An antibody Fv modelled against a bacterial HTH IS408-type domain

The starting design was an antibody Fv whose heavy chain (HC) lay against a loop of the target, a bacterial HTH IS408-type domain-containing protein, while its light chain (LC) rested on neighbouring helices.

Target sequence: MPTERLSMRRIRDLLRLKFSQGMSDRAIAGSLGLSKGTVGNYLMRFTQAGLLWPLPSDLDDDSLELLLFPRPPMASLLNRSVPDWAAIDQELRRPGVTRALLWEEYRAQSPDGFGYAWLCLVLRAF

Starting design: VH: EVKLEESGGGLVQPGGSMKLSCAASGFTFSDANMNWVRQSPEKGLEWVAEIRSKAYNYAIYYAESVKERFTILRDDSKSSVYLQMNSLRAEDTGIYYCSRRPGILSYGRPRGMDVWGAGTTVTVSS VL: DIQMTQSPTSLSASVGETVTITCRTSENIYGLLTWYQQKQGKSPQVLVYNSVYLADGVPSRFSGSGSGTQYSLKINSLQPEDFGTYYCQHRFTSDTTFGGGTKLEIK

The two are predicted to dock like this:
């Protein structure tokens, strides 16, 4: 049977036990009813996402899930301040225009907007 | 274009104090985790301190060897990070680098310390 | 605290040779290891991040590998510009540390 993905709440508990409580992977596995291998896989996903503990205070569960379980996202999935992706893609064709530059412009106008990693993931879908 | 420039190093007697400055340009400073790393022939590279980005609530971490003697500070309005060093010892002698460690939310890719300054030399000697 | 042991401390090699530098950790760091190159008189530069990914502009003769507590940097077909000092670093905990360095010298 395929193993169900932990809820974001339980993943946050796993991370807290590891980084705030200093528990071993084995002890975490026992506490949460998981295998040691499963604990290791979630910790690997955390490091591959480039996240740091403690997590940013404004990182909601939808954004955390996309960072931990990346896949081609649709622009409307999160219903946040969505950049004009078509305009961004078009501007990237101009010489000297970078994703970092356009992301900075987006965030200046949308302080509650998505991170740079999210912008790059969406632009790959174009 | 992305640039870090350290200043404020020099000769200081044991027990003295010194403040280093690092000016940043070419990137959104408030989204970066900023670090000081020092280098000596005896120890090689030695991480000194980190002050995290606004997204991480400016959390601060110190190497045990400098804790309670050094203070890292940042001023996002001036795109600058500082290191106040008190009670200096001979073993604090070295080249002090300012470096950026980008977070996934800020720059979309997990990386180590991807931007370094040229360094400023601190010599603690009688 | 996670202990970092980098080996060898120094290494002599000729242009065209292949070398491997190793970094061992006291605990599993789940691949969160970065390799830096420092040329004489310069500041360090990232070569490999997250143990396996080449930084932009780094030649493909460099490769990183490893998992768990053991990581390696391999340099195929050494070039004159590859001589210098190499450092590993973990970022798994807040008290990040560097390895002791490996000085790569021309034979």
């Amino acid at each position: 049977m395929p193993t169900e993905r932990l809820s974001m709440r339980r993943i946050r508990d796993l991370l807290r036990l590891k980084f705030s409580q200093g528990m071993s992977d084995r002890a975490i596995a026992g506490s949460l009813g998981l295998s040691k291998g499963t604990v290791g896989n979630y910790l690997m996903r955390f490091t591959q996402a480039g996240l740091l503990w403690p997590l940013p205070s404004d990182l909601d569960d939808d954004s955390l899930e996309l960072l931990l379980f990346p896949r081609p996202p649709m622009a409307s999935l999160l219903n946040r301040s969505v950049p004009d992706w078509a305009a961004i893609d078009q501007e990237l064709r101009r010489p000297g225009v970078t994703r970092a530059l356009l992301w900075e412009e987006y965030r200046a106008q949308s302080p509650d907007g998505f991170g740079y990693a999210w912008l790059c993931l969406v632009l790959r879908a174009f | 274009e992305v640039k870090l420039e350290e200043s404020g190093g020099g000769l200081v007697q044991p027990g003295g104090s010194m403040k280093l400055s690092c000016a940043a340009s070419g990137f959104t400073f408030s989204d970066a985790n900023m670090n000081w790393v020092r280098q000596s022939p005896e120890k090689g590279l030695e991480w000194v301190a980190e002050i995290r980005s606004k997204a991480y609530n400016y959390a601060i971490y110190y190497a045990e060897s400098v804790k309670e003697r050094f203070t890292i500070l940042r001023d996002d309005s001036k795109s600058s990070v500082y290191l106040q060093m008190n009670s200096l010892r001979a073993e604090d002698t070295g080249i002090y680098y300012c470096s950026r460690r980008p977070g996934i939310l800020s720059y979309g890719r997990p990386r180590g310390m991807d931007v370094w300054g040229a360094g400023t030399t601190v010599t603690v000697s009688s | 605290d996670i202990q970092m042991t980098q080996s060898p401390t120094s290494l002599s090699a000729s242009v065209g040779e292949t070398v491997t530098i190793t970094c061992r950790t006291s605990e599993n760091i789940y691949g969160l290891l970065t390799w830096y190159q420092q040329k004489q008189g310069k500041s360090p530069q990232v070569l490999v991040y997250n143990s396996v990914y080449l930084a932009d502009g780094v030649p493909s003769r460099f490769s990183g590998s490893g998992s768990g507590t053991q990581y390696s940097l391999k340099i195929n077909s050494l070039q004159p510009e590859d001589f210098g000092t190499y450092y590993c670093q973990h970022r798994f905990t807040s008290d990040t540390t560097f390895g002791g360095g490996t000085k790569l010298e021309i034979k």

Residues are numbered sequentially along each chain, not by an antibody scheme. HC R52, Y56 and R101 gathered around target L52, and HC P110 lay against target G50. LC Y30, L32 and F92 met around target T47. All structures and outcomes described here are computed predictions, and none has been checked by experiment.

The first mutant carried HC S106D, at a CDR-H3 serine with no lasting target contact. Predicted binding was about the same, and the starting design remained the reference. The pose shifted, but the aspartate also found no stable partner.

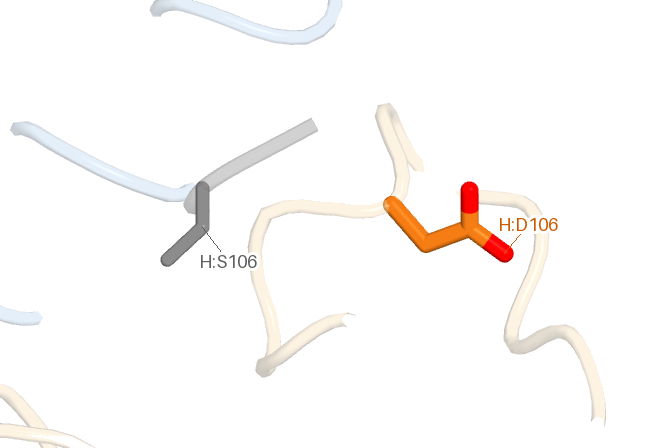
HC S106D is shown with the old side chain gray and the new one orange; target residues, blue in these close-ups, are too distant to appear here. These views use one predicted model apiece and draw its polar contacts as dashes; the text goes by what most predictions agree on, which may be fewer bonds.

LC F92Y added a hydroxyl to the CDR-L3 ring that rested on target K18, F19 and T47. The modelled interaction got weaker. No reliable pose emerged, but the hydroxyl may have been hard to accommodate in a largely nonpolar contact.

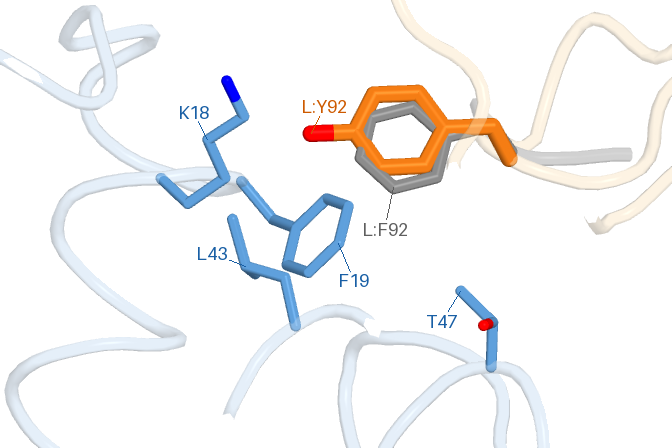
LC F92Y is shown with target K18, F19, L43 and T47.

In CDR-H1, HC D31Y replaced an aspartate that had no consistent partner on the target. This mutant was predicted to bind far worse. It could not be placed with confidence, and the known contacts did not explain the loss.

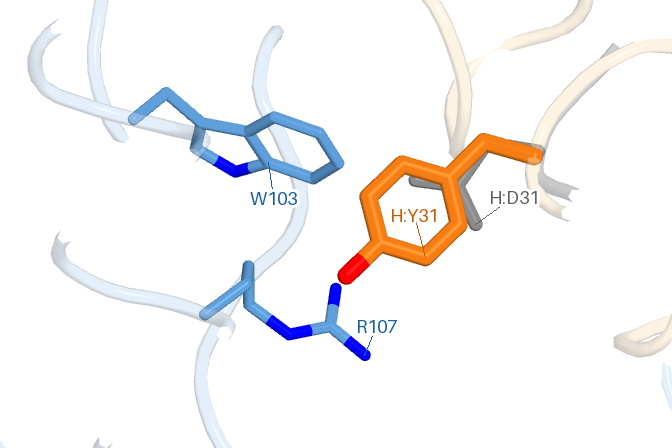
HC D31Y appears with target W103 and R107.

HC Y56K changed the CDR-H2 tyrosine that lay against target L52, L55 and P56 and hydrogen-bonded to the L52 backbone. The modelled interaction became much weaker, with no dependable pose. A flexible, charged lysine was probably a poor substitute for a broad ring on this nonpolar stretch of loop.

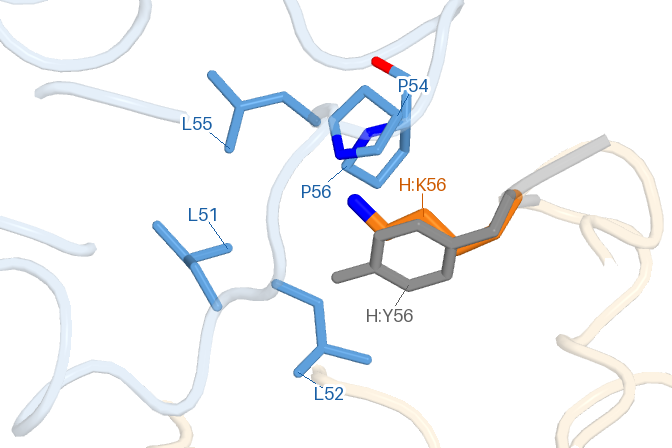
HC Y56K is drawn beside target L51, L52, P54, L55 and P56.

HC F27M exchanged a CDR-H1 phenylalanine that made no regular contact with the target. Predicted binding hardly changed, and the edit was not kept. The methionine likewise stayed out of the interface, which probably accounted for the tolerance.

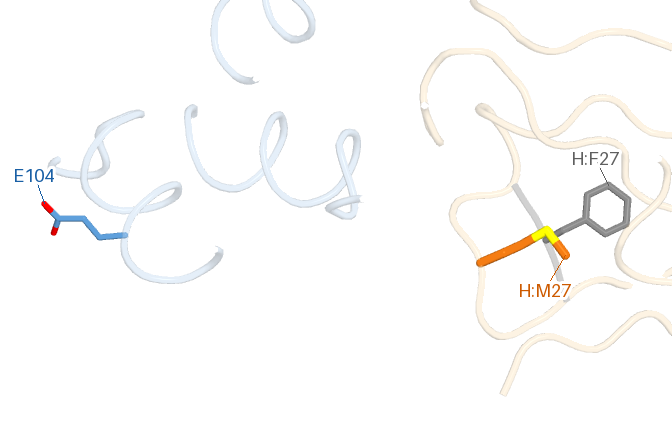
HC F27M is shown with target E104.

One mutant combined HC R52I, HC R101S and LC Y30P. Both arginines had touched target L52, and HC R52 had also bonded to the target W53 backbone. LC Y30 had lain along target G40, L43 and M44, with a hydrogen bond to D25 and another from its backbone to T47. The combination was predicted to bind far worse and gave no trustworthy pose. It probably disturbed both halves of the interface, although no single edit could be blamed.

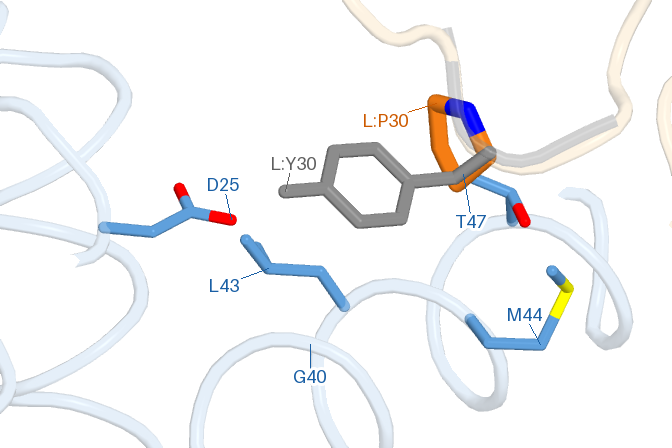
LC Y30P appears with target D25, G40, L43, M44 and T47.

HC A55L and HC I104G were then combined with LC F92Y. The alanine had only grazed target P56, and the isoleucine target L67, whereas the phenylalanine had sat on target K18, F19 and T47. The modelled interaction got weaker, and the pose was uncertain. Since LC F92Y alone had a similar effect, little could be inferred about the HC edits.

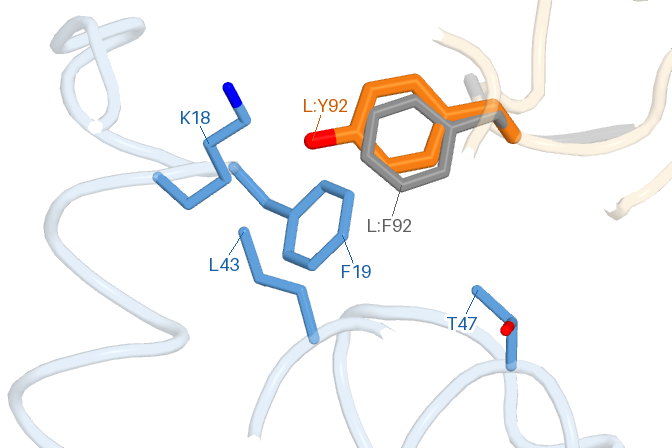
LC F92Y from the combined mutant is drawn with target K18, F19, L43 and T47.

LC F92R put arginine in place of the same ring over target K18, F19 and T47. The mutant was predicted to bind much worse. Without a reliable pose, a plausible reading was that it lost aromatic packing and brought a positive charge close to target K18.

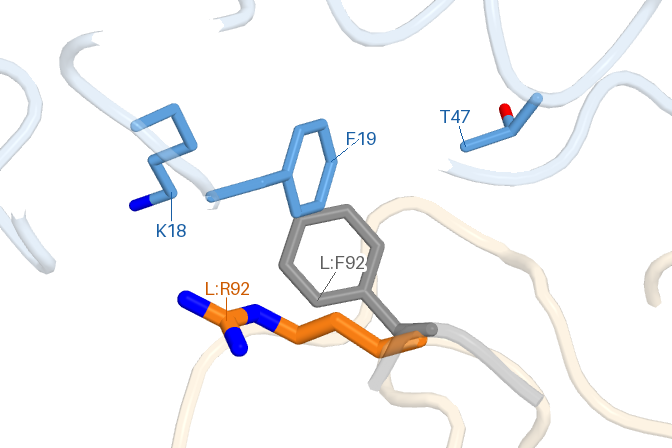
LC F92R is shown beside target K18, F19 and T47.

HC N33K lengthened a CDR-H1 residue that had just brushed target L52. The modelled interaction weakened, and no clear placement was found. Lysine may have added unwelcome bulk or charge where two HC arginines already converged.

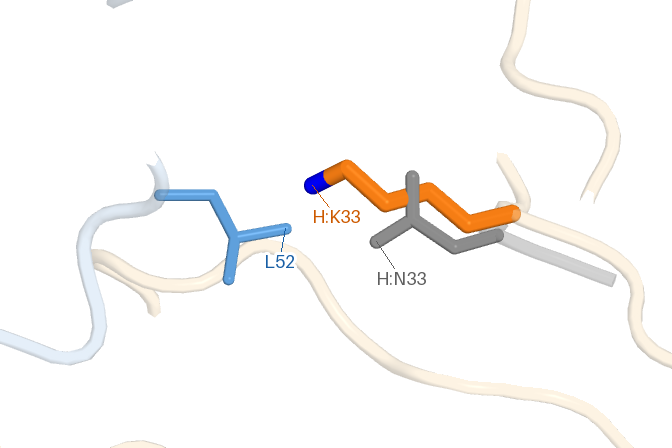
HC N33K appears next to target L52.

Still on the starting design, LC Y30I replaced the CDR-L1 tyrosine that bonded to target D25 and T47 and touched G40, L43 and M44. This mutant was predicted to bind far better and became the reference. In a shifted pose, the isoleucine nestled against target F19, L43 and T47, and LC L32 also reached target F19. HC R52 and LC N50 gained hydrogen bonds to the target backbone at P54 and T47, respectively. The compact, branched side chain may have permitted a seating that more than repaid the lost tyrosine bonds.

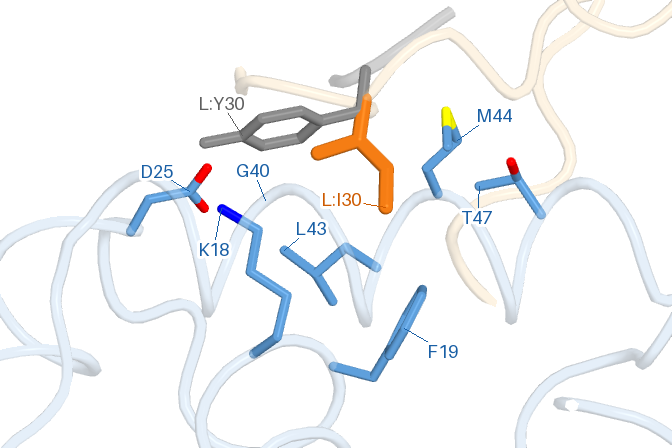
LC Y30I is drawn among target K18, F19, D25, G40, L43, M44 and T47.

On this reference, HC R52Y altered the CDR-H2 arginine that leaned on target L52 and bonded to the backbone of W53 and P54. The modelled interaction got far weaker, leaving no credible pose. Arginine can donate several hydrogen bonds to backbone carbonyls, an arrangement tyrosine probably could not reproduce.

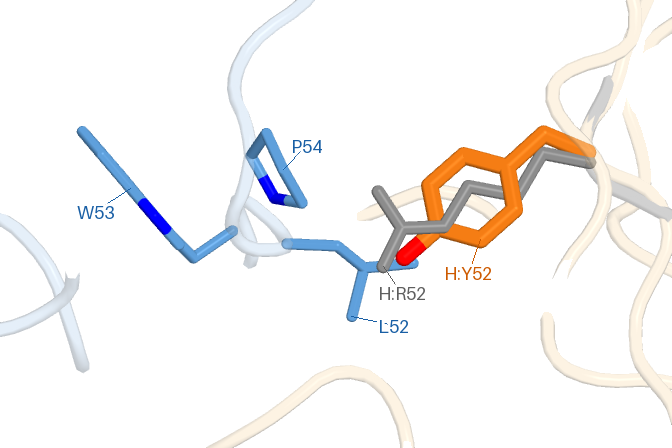
HC R52Y is shown with target L52, W53 and P54.

HC Y56V shortened the tyrosine that now touched target L52 and P56 and still bonded to the L52 backbone. Predicted binding was much worse, and the pose was unresolved. With both valine and lysine faring poorly, the site appeared to need the reach of the ring, its hydroxyl, or both.

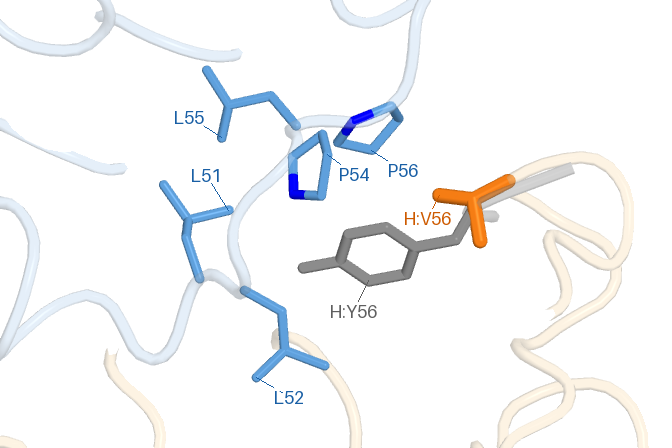
HC Y56V appears beside target L51, L52, P54, L55 and P56.

HC F27I, R52I and N57Y were made together. HC F27 had no persistent contact, HC R52 held the target loop from L52 to P54, and HC N57 in CDR-H2 hydrogen-bonded to target S57. The mutant was predicted to bind far worse and could not be reliably positioned. The edits were not separated, but loss of the arginine was a reasonable suspect given the result of HC R52Y.

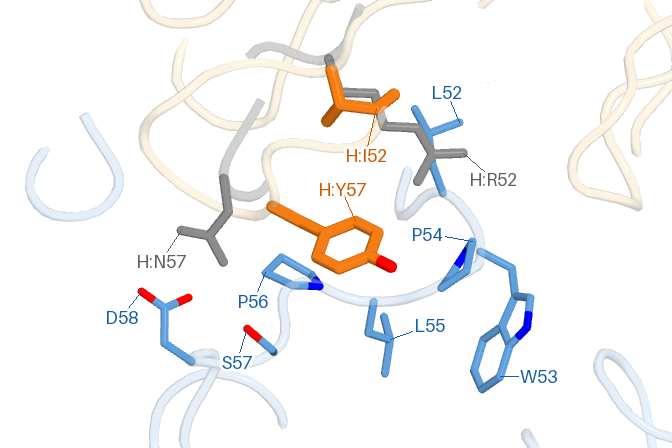
HC N57Y and R52I are drawn with the target loop from L52 to D58.

HC L105Y replaced a CDR-H3 leucine that had no settled contact with the target. The modelled interaction got stronger, and this mutant, which retained LC I30, became the reference. The pose moved, yet the tyrosine only skimmed target L59 and S63. Such light contacts did not by themselves explain the gain.

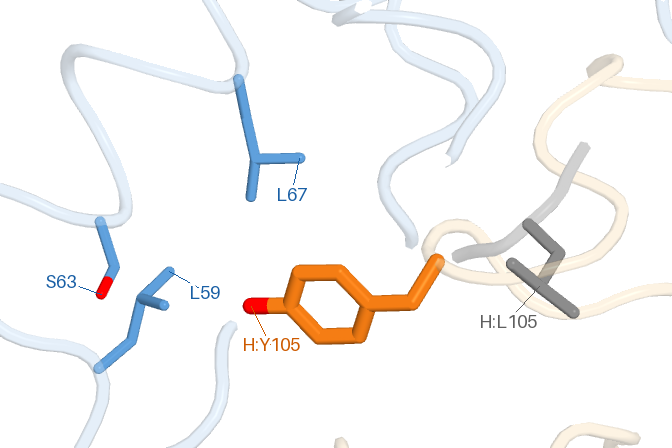
HC L105Y is shown with target L59, S63 and L67.

The next mutant joined HC R109Y with LC L32A and the reversion LC I30Y. The CDR-H3 arginine had lacked a stable partner, while in CDR-L1 both I30 and L32 had touched target F19 and T47, and I30 also target L43. Predicted to bind far better, this mutant became the reference.

The pose shifted again. HC Y109 bonded to the backbone of target Q48, and LC A32 stayed on target T47. LC Y30 lay against target K18, D25, G40 and L43, hydrogen-bonding to K18 and D25 and, through its backbone, to T47. HC Y105 now reached target A117 and L121, and HC Y107 met target R99. Hydrogen bonds were lost from HC R52 to target P54, HC N57 to target D58 and LC N50 to target T47. The small alanine may have made room for a seating that suited LC Y30 and engaged more of CDR-H3, but no edit could be credited individually.

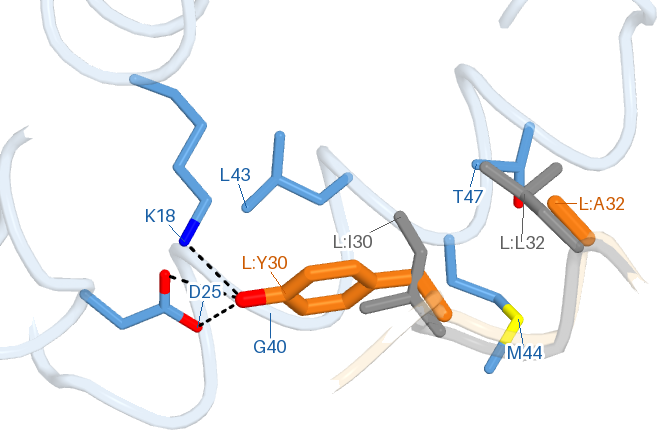
LC I30Y and L32A appear with target K18, D25, G40, L43, M44 and T47.

LC Y30M then replaced the restored tyrosine, which bonded to target K18, D25 and T47 and touched G40 and L43. The modelled interaction became far weaker, so the reference stood. Methionine lay on target G40, L43 and M44 and kept the backbone bond to T47, but lost K18 and D25, while HC Y107 parted from target R99. The tyrosine's polar contacts probably mattered in this pose, whereas isoleucine had succeeded with different neighbours and a different seating.

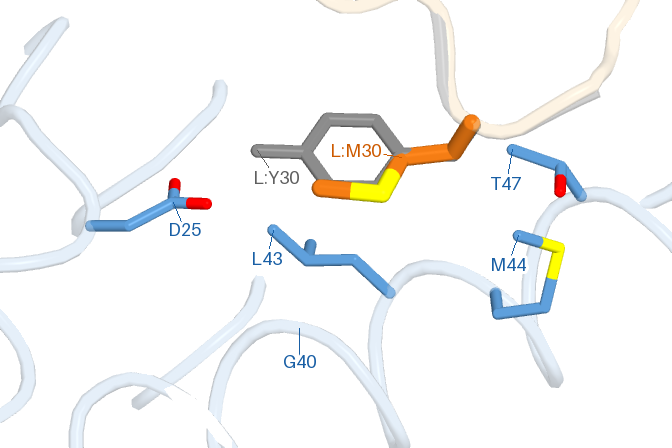
LC Y30M is drawn with target D25, G40, L43, M44 and T47.

The best design overall differed from the start by HC L105Y, HC R109Y and LC L32A. It was predicted to bind far better than the starting Fv, and its interface was modelled with confidence.

Final design: VH: EVKLEESGGGLVQPGGSMKLSCAASGFTFSDANMNWVRQSPEKGLEWVAEIRSKAYNYAIYYAESVKERFTILRDDSKSSVYLQMNSLRAEDTGIYYCSRRPGIYSYGYPRGMDVWGAGTTVTVSS VL: DIQMTQSPTSLSASVGETVTITCRTSENIYGALTWYQQKQGKSPQVLVYNSVYLADGVPSRFSGSGSGTQYSLKINSLQPEDFGTYYCQHRFTSDTTFGGGTKLEIK

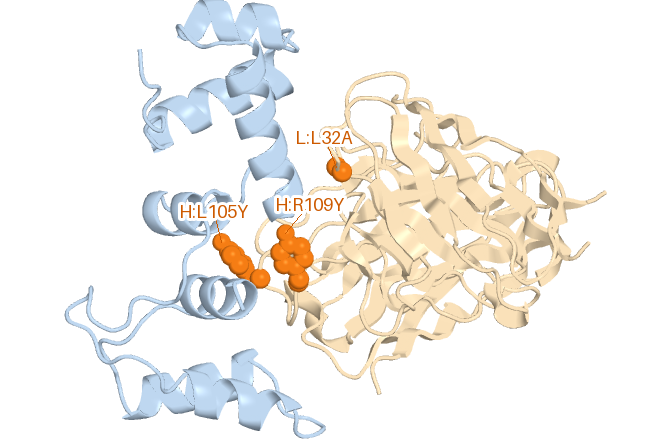
The whole final complex is shown with the target pale blue, the binder pale orange and the side chains that differ from the start as orange spheres.

Taken together, the predictions favored a binder that held the target loop by both its side chains and its backbone. Arginine at HC 52 and tyrosine at HC 56 each did both, with HC R101 and LC R91 also resting on target L52. On the adjacent helices, the preference was for phenylalanine at LC 92 and, in the final setting with a small LC A32, tyrosine at LC 30 to reach target K18 and D25.

The favored CDR-H3 was rich in tyrosine, although its contacts were not individually tested. HC Y105 covered target A117, C120 and L121 and bonded to D58 and R99, HC Y107 lay on target L92 and R99, and HC Y109 bonded to the target Q48 backbone. HC I104 added nonpolar contact with target L51 and L67. The predictions disfavored replacing HC R52 or Y56, adding a hydroxyl or positive charge at LC 92, and placing tyrosine at HC 31 or lysine at HC 33. At LC 30 the choice depended on context, since isoleucine helped the starting design while methionine was costly in the final one.